Q: The target is the bacterial global cell cycle regulator GcrA-like protein: MKWTDRAVETLRMLWLEGVPARKIGQRLGGISRNAVIGKAHRLGLSKQNDPSKSEPSPKFVGTADLTDRMCRWPFGHPGEPEFRFCGKQRIAGRPYCAEHCALAYRGRSEEAA

The starting antibody Fv, numbered sequentially along each chain, is: VH: QVQLVQSGAEVKKPGASVKVSCKAFGYTFTDSYIHWVRQAPGQGLEWVGWISPKSGKTRYAQKFQGRVTMTRDTSISTAYMELSRLRSDDTAVYYCARFNRPYNLYGLDYWGQGTMVTVSS VL: DIQMTQSPSSVSASVGDRVTIACQASQSVTVELNWYQQRPGKAPQLLIYKFDFLQSGVPSRFSGSGSGTDFTLTINSLQPEDFATYYCQQILGTPATFGGGTKLEIK

This is the structural model for those sequences.
Amino acid sequence: MKWTDRAVETLRMLWLEGVPARKIGQRLGGISRNAVIGKAHRLGLSKQNDPSKSEPSPKFVGTADLTDRMCRWPFGHPGEPEFRFCGKQRIAGRPYCAEHCALAYRGRSEEAA
Amino acid sequence: QVQLVQSGAEVKKPGASVKVSCKAFGYTFTDSYIHWVRQAPGQGLEWVGWISPKSGKTRYAQKFQGRVTMTRDTSISTAYMELSRLRSDDTAVYYCARFNRPYNLYGLDYWGQGTMVTVSS
Amino acid sequence: DIQMTQSPSSVSASVGDRVTIACQASQSVTVELNWYQQRPGKAPQLLIYKFDFLQSGVPSRFSGSGSGTDFTLTINSLQPEDFATYYCQQILGTPATFGGGTKLEIK
């Protein structure tokens, strides 16, 4: 399968929104999870959806299950049943895990440069 | 450039209905939820509800449930809010605003100019 | 419903002053707290999202802080154009409630 500009933009948007790589592949017409992950790495995107590099992350967490140590990076639209948080261990002094801190502060650095 | 353009001011009697339109420009209308917020004269902002232009799904504040209906027409990139059984305390400026999600912004980043709805006997 | 209590309801300040506006939620909103500026006769404008991120075009003299239930908007070195009403909004719950507003007036 050829990675068109449209497919790459779709991948980037869905990846940054935290859509699991398997679902991204389904949206792109049946591309395998590993192909999606490999392309995301070549684009320099975060590894939050890379199951081979992290311990099994059981699930994103709902608001009621969020603890003080968890990453508060949100997914979905507030008030929808699918609204949830990353839930990985956050960086001390920051509300997000390492991967989401990189996303949250990336634009500030790039704009300044 | 992103812009939301609302319909003009309305004067209504108690018991009537009003339908305010909000036309979106400069972005893909179905990519972002539209929220409606009102402000009575000299008062603060009050959230009314939202609509997903993609699905048509809605959520309303409880105080408006049963009196408000939000719709949209994706062919003309327009959202609507209809409020029925109007009372004098519904007099307010009604705003539509875009709920932007790219890069997890999660905020009302562009607002319409507001539509004054006056309810008087 | 999550209640948002904003204080003070108004503040008088001079150009060059540092101003702090507080917003308190009745229950945790995590970091899902936005700030808006509204000039007289105008629609509100997004100022800060997710408690401490500045919207594009917002001057660096504005900053936000807090988490959970207690949030603060700070304006360093107040400018004439900053005289407006400021609102916080939580977007975690439904309804997505606003604070009562803080009117910033010239002294």

A: All structures and binding effects here come from computation rather than measurement.

Q: What does VH W50->Y/VH N104->F/VL V31->Y do in the first round?

A: It is predicted to be deleterious. Originally, VH W50 in CDR-H2 rests against target H77 and E80, VH N104 in CDR-H3 hydrogen-bonds to the target P74 backbone, and VL V31 in CDR-L1 meets target R72 and P95. The variant cannot be placed reliably, so the cause is unclear.

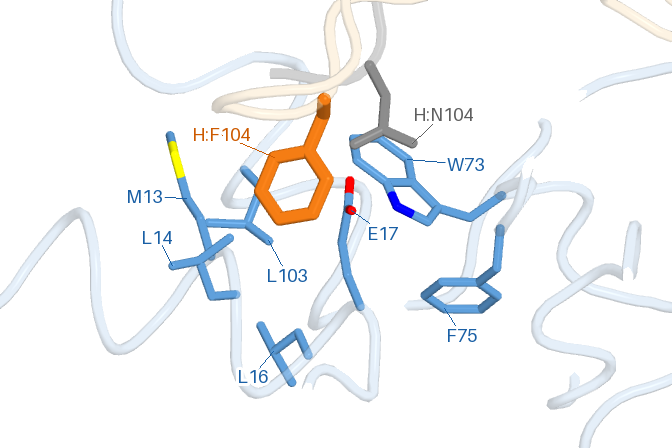
VH N104->F is shown with the old side chain gray, the new one orange, and target residues including M13, E17 and W73 blue. Here and below, any dashes link polar atoms that lie close in one sampled model; some don't hold up in repeat predictions, and the text doesn't count them.

Q: What about VL F53->I, in CDR-L2?

A: This is expected to enhance affinity and is kept. Phenylalanine touches target Y96, A104 and Y105, while isoleucine keeps only A104. Elsewhere, the VH Y103 backbone gains a hydrogen bond to target E17 and VH Y106 reaches target F83, so the smaller residue may let the antibody settle better.

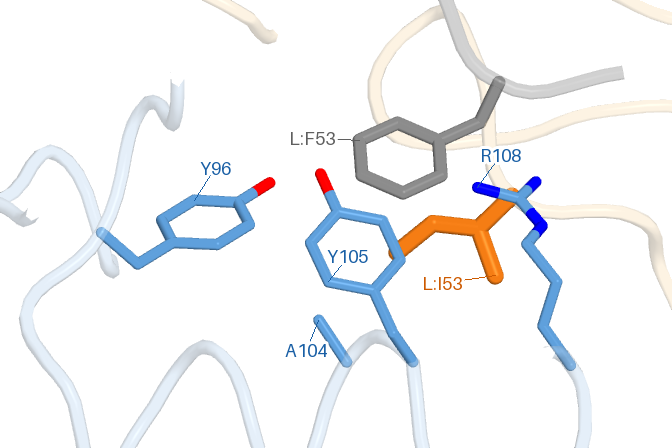
VL F53->I is shown with target Y96, A104 and Y105.

Q: And VH Y33->L, in CDR-H1?

A: It is predicted to be deleterious and is dropped. Leucine still lies against target H77 but lacks the hydroxyl that bonds to target E80. The hydrogen bond from VH H35 to target H77 also disappears, suggesting that these polar contacts matter here.

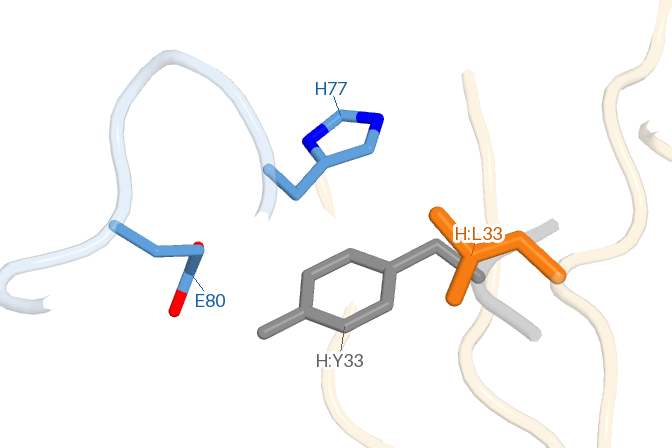
VH Y33->L appears beside target H77 and E80.

Q: How does VH S52->N/VH K57->R/VH Y106->N fare?

A: The combination is predicted to be beneficial and becomes the best design so far. In CDR-H2, VH R57 preserves the salt bridge to target E80, which VH N52 now grazes, and VH W50 gains contact with target G79. In CDR-H3, VH N106 gives up the tyrosine's hold on target P74, G76, P78 and F83. The contacts do not readily explain the gain, and no single substitution can take credit.

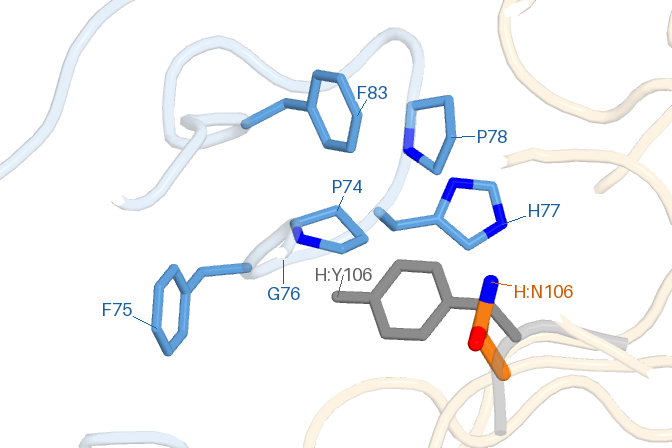
VH Y106->N is shown with target P74, G76, P78 and F83.

Q: What happens with VH R59->N/VH L105->E/VL D52->S?

A: The set is predicted to be neutral and is not kept. VH R59 loses its hydrogen bond to the target G79 backbone, and VL D52, in CDR-L2, loses its bonds to target Y105 and R108. In CDR-H3, VH E105 meets target G76 instead of M13 and W73. New contacts from VH N104 to target M13 and VL V31 to target P74 may compensate.

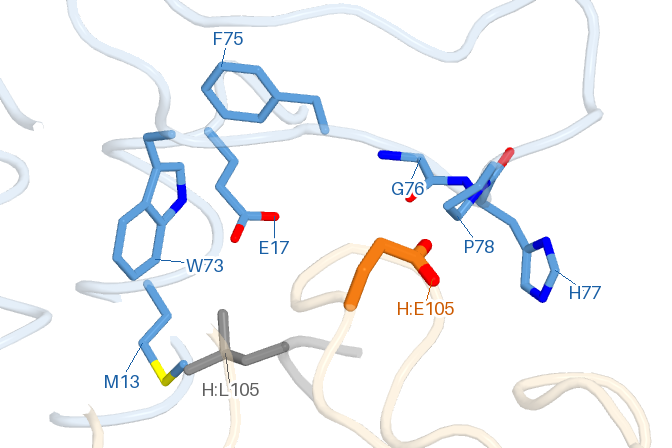
VH L105->E appears with target M13, W73 and G76.

Q: And VH R57->K/VL K50->R/VL D52->T?

A: Affinity is expected to fall sharply. Although the first two substitutions conserve charge, the set alters the VH R57 salt bridge to target E80 along with CDR-L2 residues contacting target W73, P74, Y105 and R108. No trustworthy model of the complex emerges, so blame cannot be assigned.

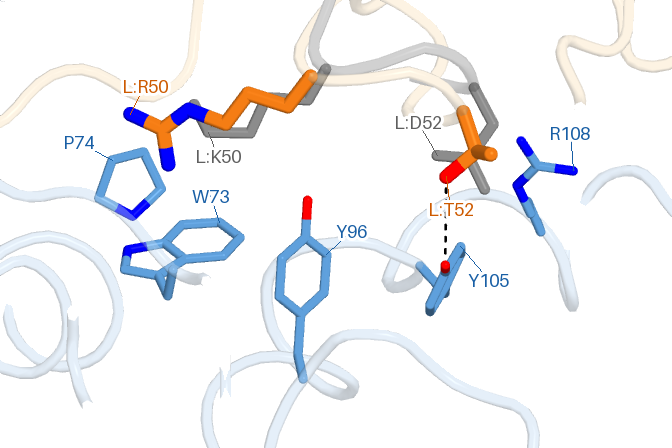
VL K50->R/VL D52->T is shown with target W73, P74, Y105 and R108.

Q: What does VH W50->S do?

A: It is expected to reduce affinity. Tryptophan's broad ring covers target H77, G79 and E80, whereas serine hardly reaches H77. Added packing between VH R57 and target E80 apparently cannot replace that surface.

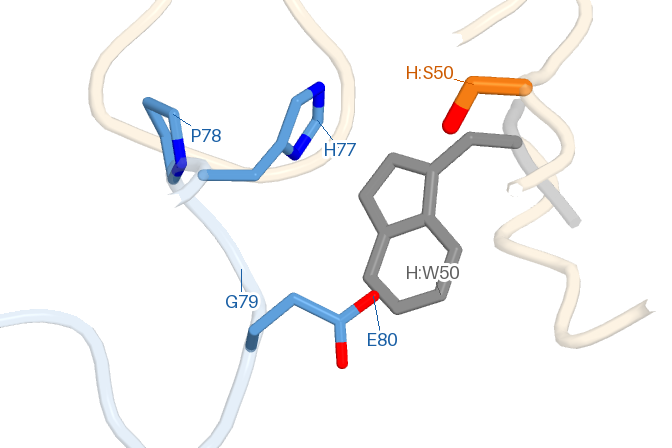
VH W50->S appears beside target H77, G79 and E80.

Q: How about VH N104->G?

A: The prediction is neutral, and asparagine stays. In the best design so far it has no stable target contact, and glycine only brushes target E17, so there is probably little to lose.

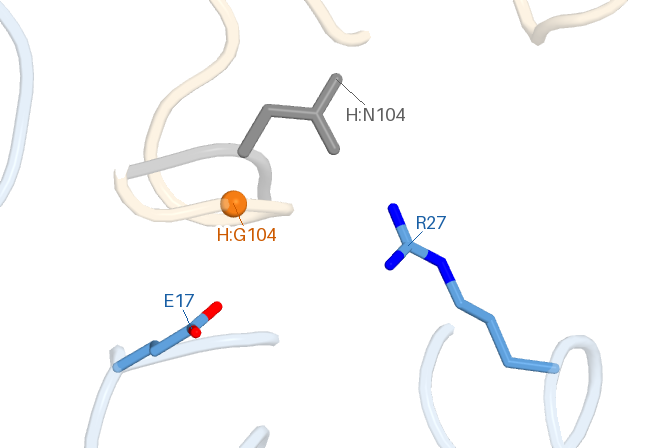
VH N104->G is shown with target E17 and R27.

Q: What comes of VH Y103->F/VL V31->I/VL D52->I?

A: This round is predicted to be strongly deleterious. In CDR-H3, VH F103 keeps target L14 but trades R27 for T10 and M13, while VL I31 trades target R72 for P74. VL I52 still touches target Y105, but the hydrogen bonds to Y105 and R108 vanish, and VH F99 loses target P78. The missing bonds may contribute, though the neutral set containing VL S52 lacks them too.

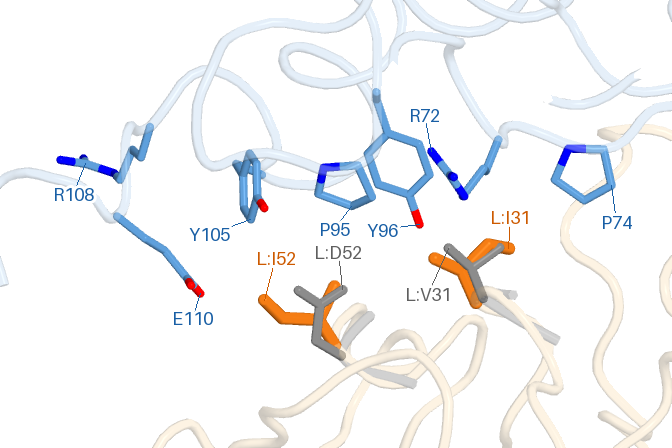
VL V31->I/VL D52->I appears with target R72, P74, Y105 and R108.

Q: And VH Y103->D alone?

A: It is predicted to be neutral and is not adopted. Tyrosine lies against target L14 and R27; with aspartate, the antibody shifts and the residue just skims target W73. The ring seems dispensable.

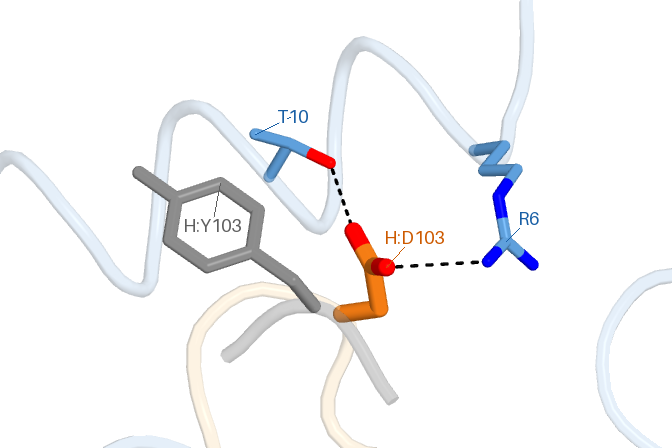
VH Y103->D is shown near target R6 and T10, with the old binder overlaid on the new pose.

Q: What does VH Y33->L do in the current background?

A: This time it is predicted to be neutral, and tyrosine is retained. Leucine again keeps target H77 and loses E80, but VH N52, previously a serine, now hydrogen-bonds to target E80. That replacement bond may explain the tolerance: a substitution's cost can depend on its neighbours.

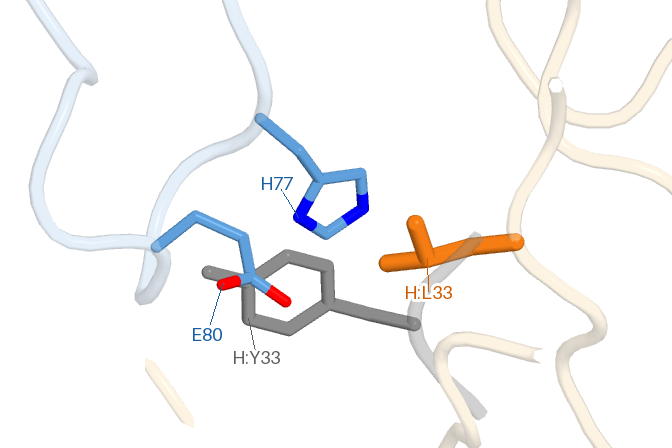
VH Y33->L is shown with target H77 and E80.

Q: How does VH Y33->R/VH F99->S/VH P102->T turn out?

A: It is expected to reduce affinity greatly. VH R33 loses the bond to target E80, although VH N52 again supplies one. In CDR-H3, VH S99 scarcely reaches target H77, where phenylalanine covers both H77 and P78, and VH T102 stays peripheral. Removing both aromatic rings around target H77 is a plausible cause, though the effects are not separated.

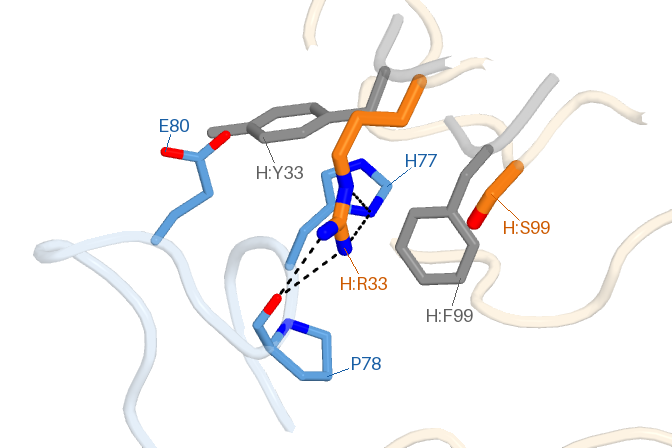
VH Y33->R/VH F99->S appears with target H77, P78 and E80.

Q: What about VH R101->K/VL D52->F/VL I91->L?

A: The prediction is strongly deleterious. Beforehand, VH R101 in CDR-H3 hydrogen-bonds to the target G76 backbone, VL D52 bonds to target Y105 and R108, and VL I91 in CDR-L3 grazes target P78. The variant's placement is too uncertain to say what replaces these contacts.

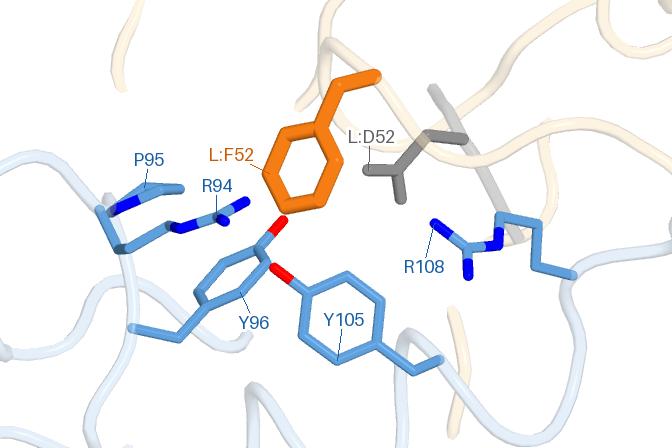
VL D52->F is shown with target Y96, Y105 and R108.

Q: And VH Y103->R?

A: Affinity is expected to stay about the same, so tyrosine remains. Arginine lies against target M13 instead of L14 and R27, and tolerance of either charge suggests a permissive position.

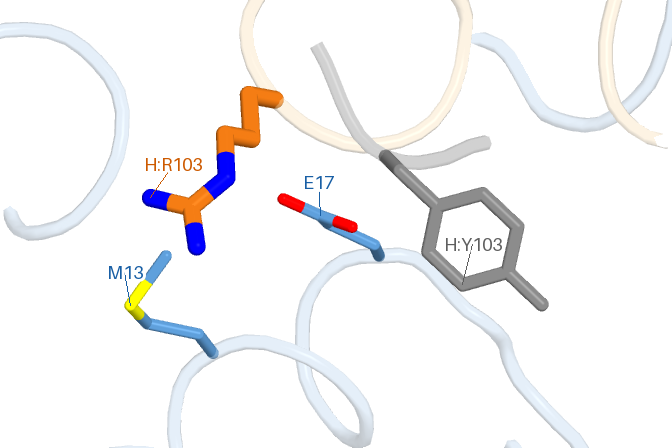
VH Y103->R is shown near target M13 and E17, with the old binder overlaid on the new pose.

Q: What does VL E32->L, in CDR-L1, do?

A: It is predicted to be beneficial and is carried forward. Glutamate touches only target P74, while leucine also reaches F83 and F85, and VL L92 gains contact with target T63. This patch of proline and aromatic rings probably suits a hydrophobic side chain better than a carboxylate, which is costly to bury.

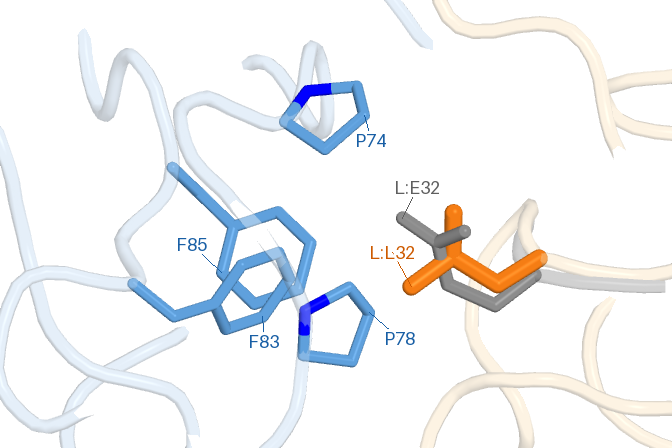
VL E32->L appears with target P74, F83 and F85.

Q: How about VH Y103->G?

A: The substitution is predicted to be neutral and is not kept. Tyrosine now rests on target T10; glycine only brushes target M13, while VH N104 picks up target W73. Even removing this side chain appears to cost little.

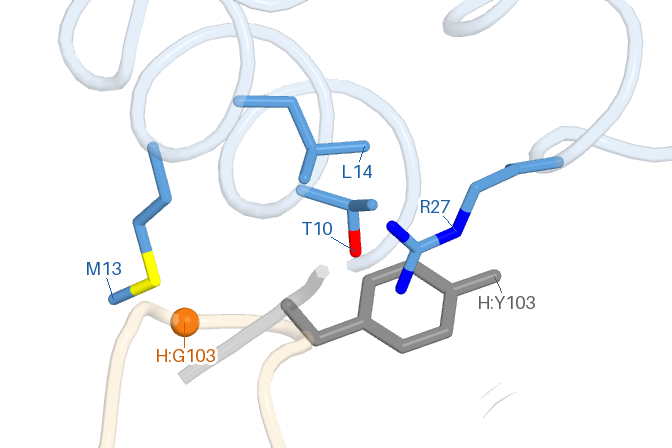
VH Y103->G is shown with target T10, M13 and L14.

Q: And VL D52->V?

A: It is expected to reduce affinity, so aspartate stays. Valine keeps contact with target Y105, but its side chain cannot hydrogen-bond to it. The backbone bond to target R108 also goes, as does the VL L92 contact with target T63. A small polar residue seems to fit better here.

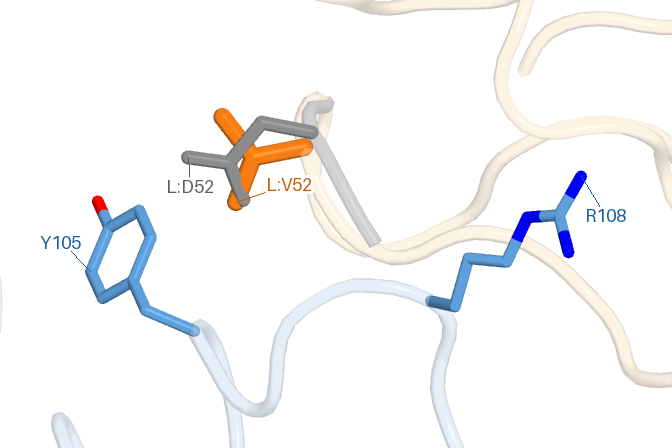
VL D52->V appears beside target Y105 and R108.

Q: Which design is best overall?

A: The one carrying VH S52->N/VH K57->R/VH Y106->N/VL E32->L/VL F53->I, which is predicted to bind far better than the start, with a confidently modelled interface: VH: QVQLVQSGAEVKKPGASVKVSCKAFGYTFTDSYIHWVRQAPGQGLEWVGWINPKSGRTRYAQKFQGRVTMTRDTSISTAYMELSRLRSDDTAVYYCARFNRPYNLNGLDYWGQGTMVTVSS VL: DIQMTQSPSSVSASVGDRVTIACQASQSVTVLLNWYQQRPGKAPQLLIYKFDILQSGVPSRFSGSGSGTDFTLTINSLQPEDFATYYCQQILGTPATFGGGTKLEIK

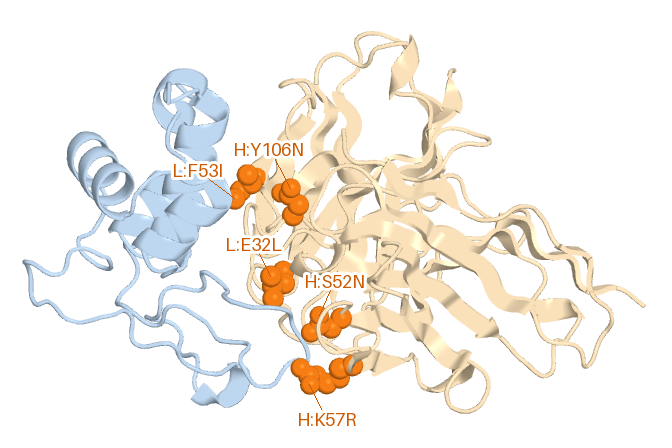
The whole complex shows the target in pale blue and the binder in pale orange, with side chains that differ from the start as orange spheres.

Q: What does this target want from a binder?

A: The predictions favor aromatic residues around the target loop from H77 to E80: most clearly VH W50, probably VH F99, and VH Y33, where leucine is tolerated when VH N52 bonds to target E80. VH H35, VH R57 and VH R59 add polar contacts to that loop. They also favor hydrophobic VL L32 against target P74, F83 and F85, isoleucine over phenylalanine at VL 53 beside target A104, and hydrogen-bonding VL D52 at target Y105 and R108.

VH 103 tolerates very different side chains, and VH 104 accepts glycine. The predictions argue against stripping the rings from around target H77, placing an acidic residue at VL 32, or making VL 52 hydrophobic.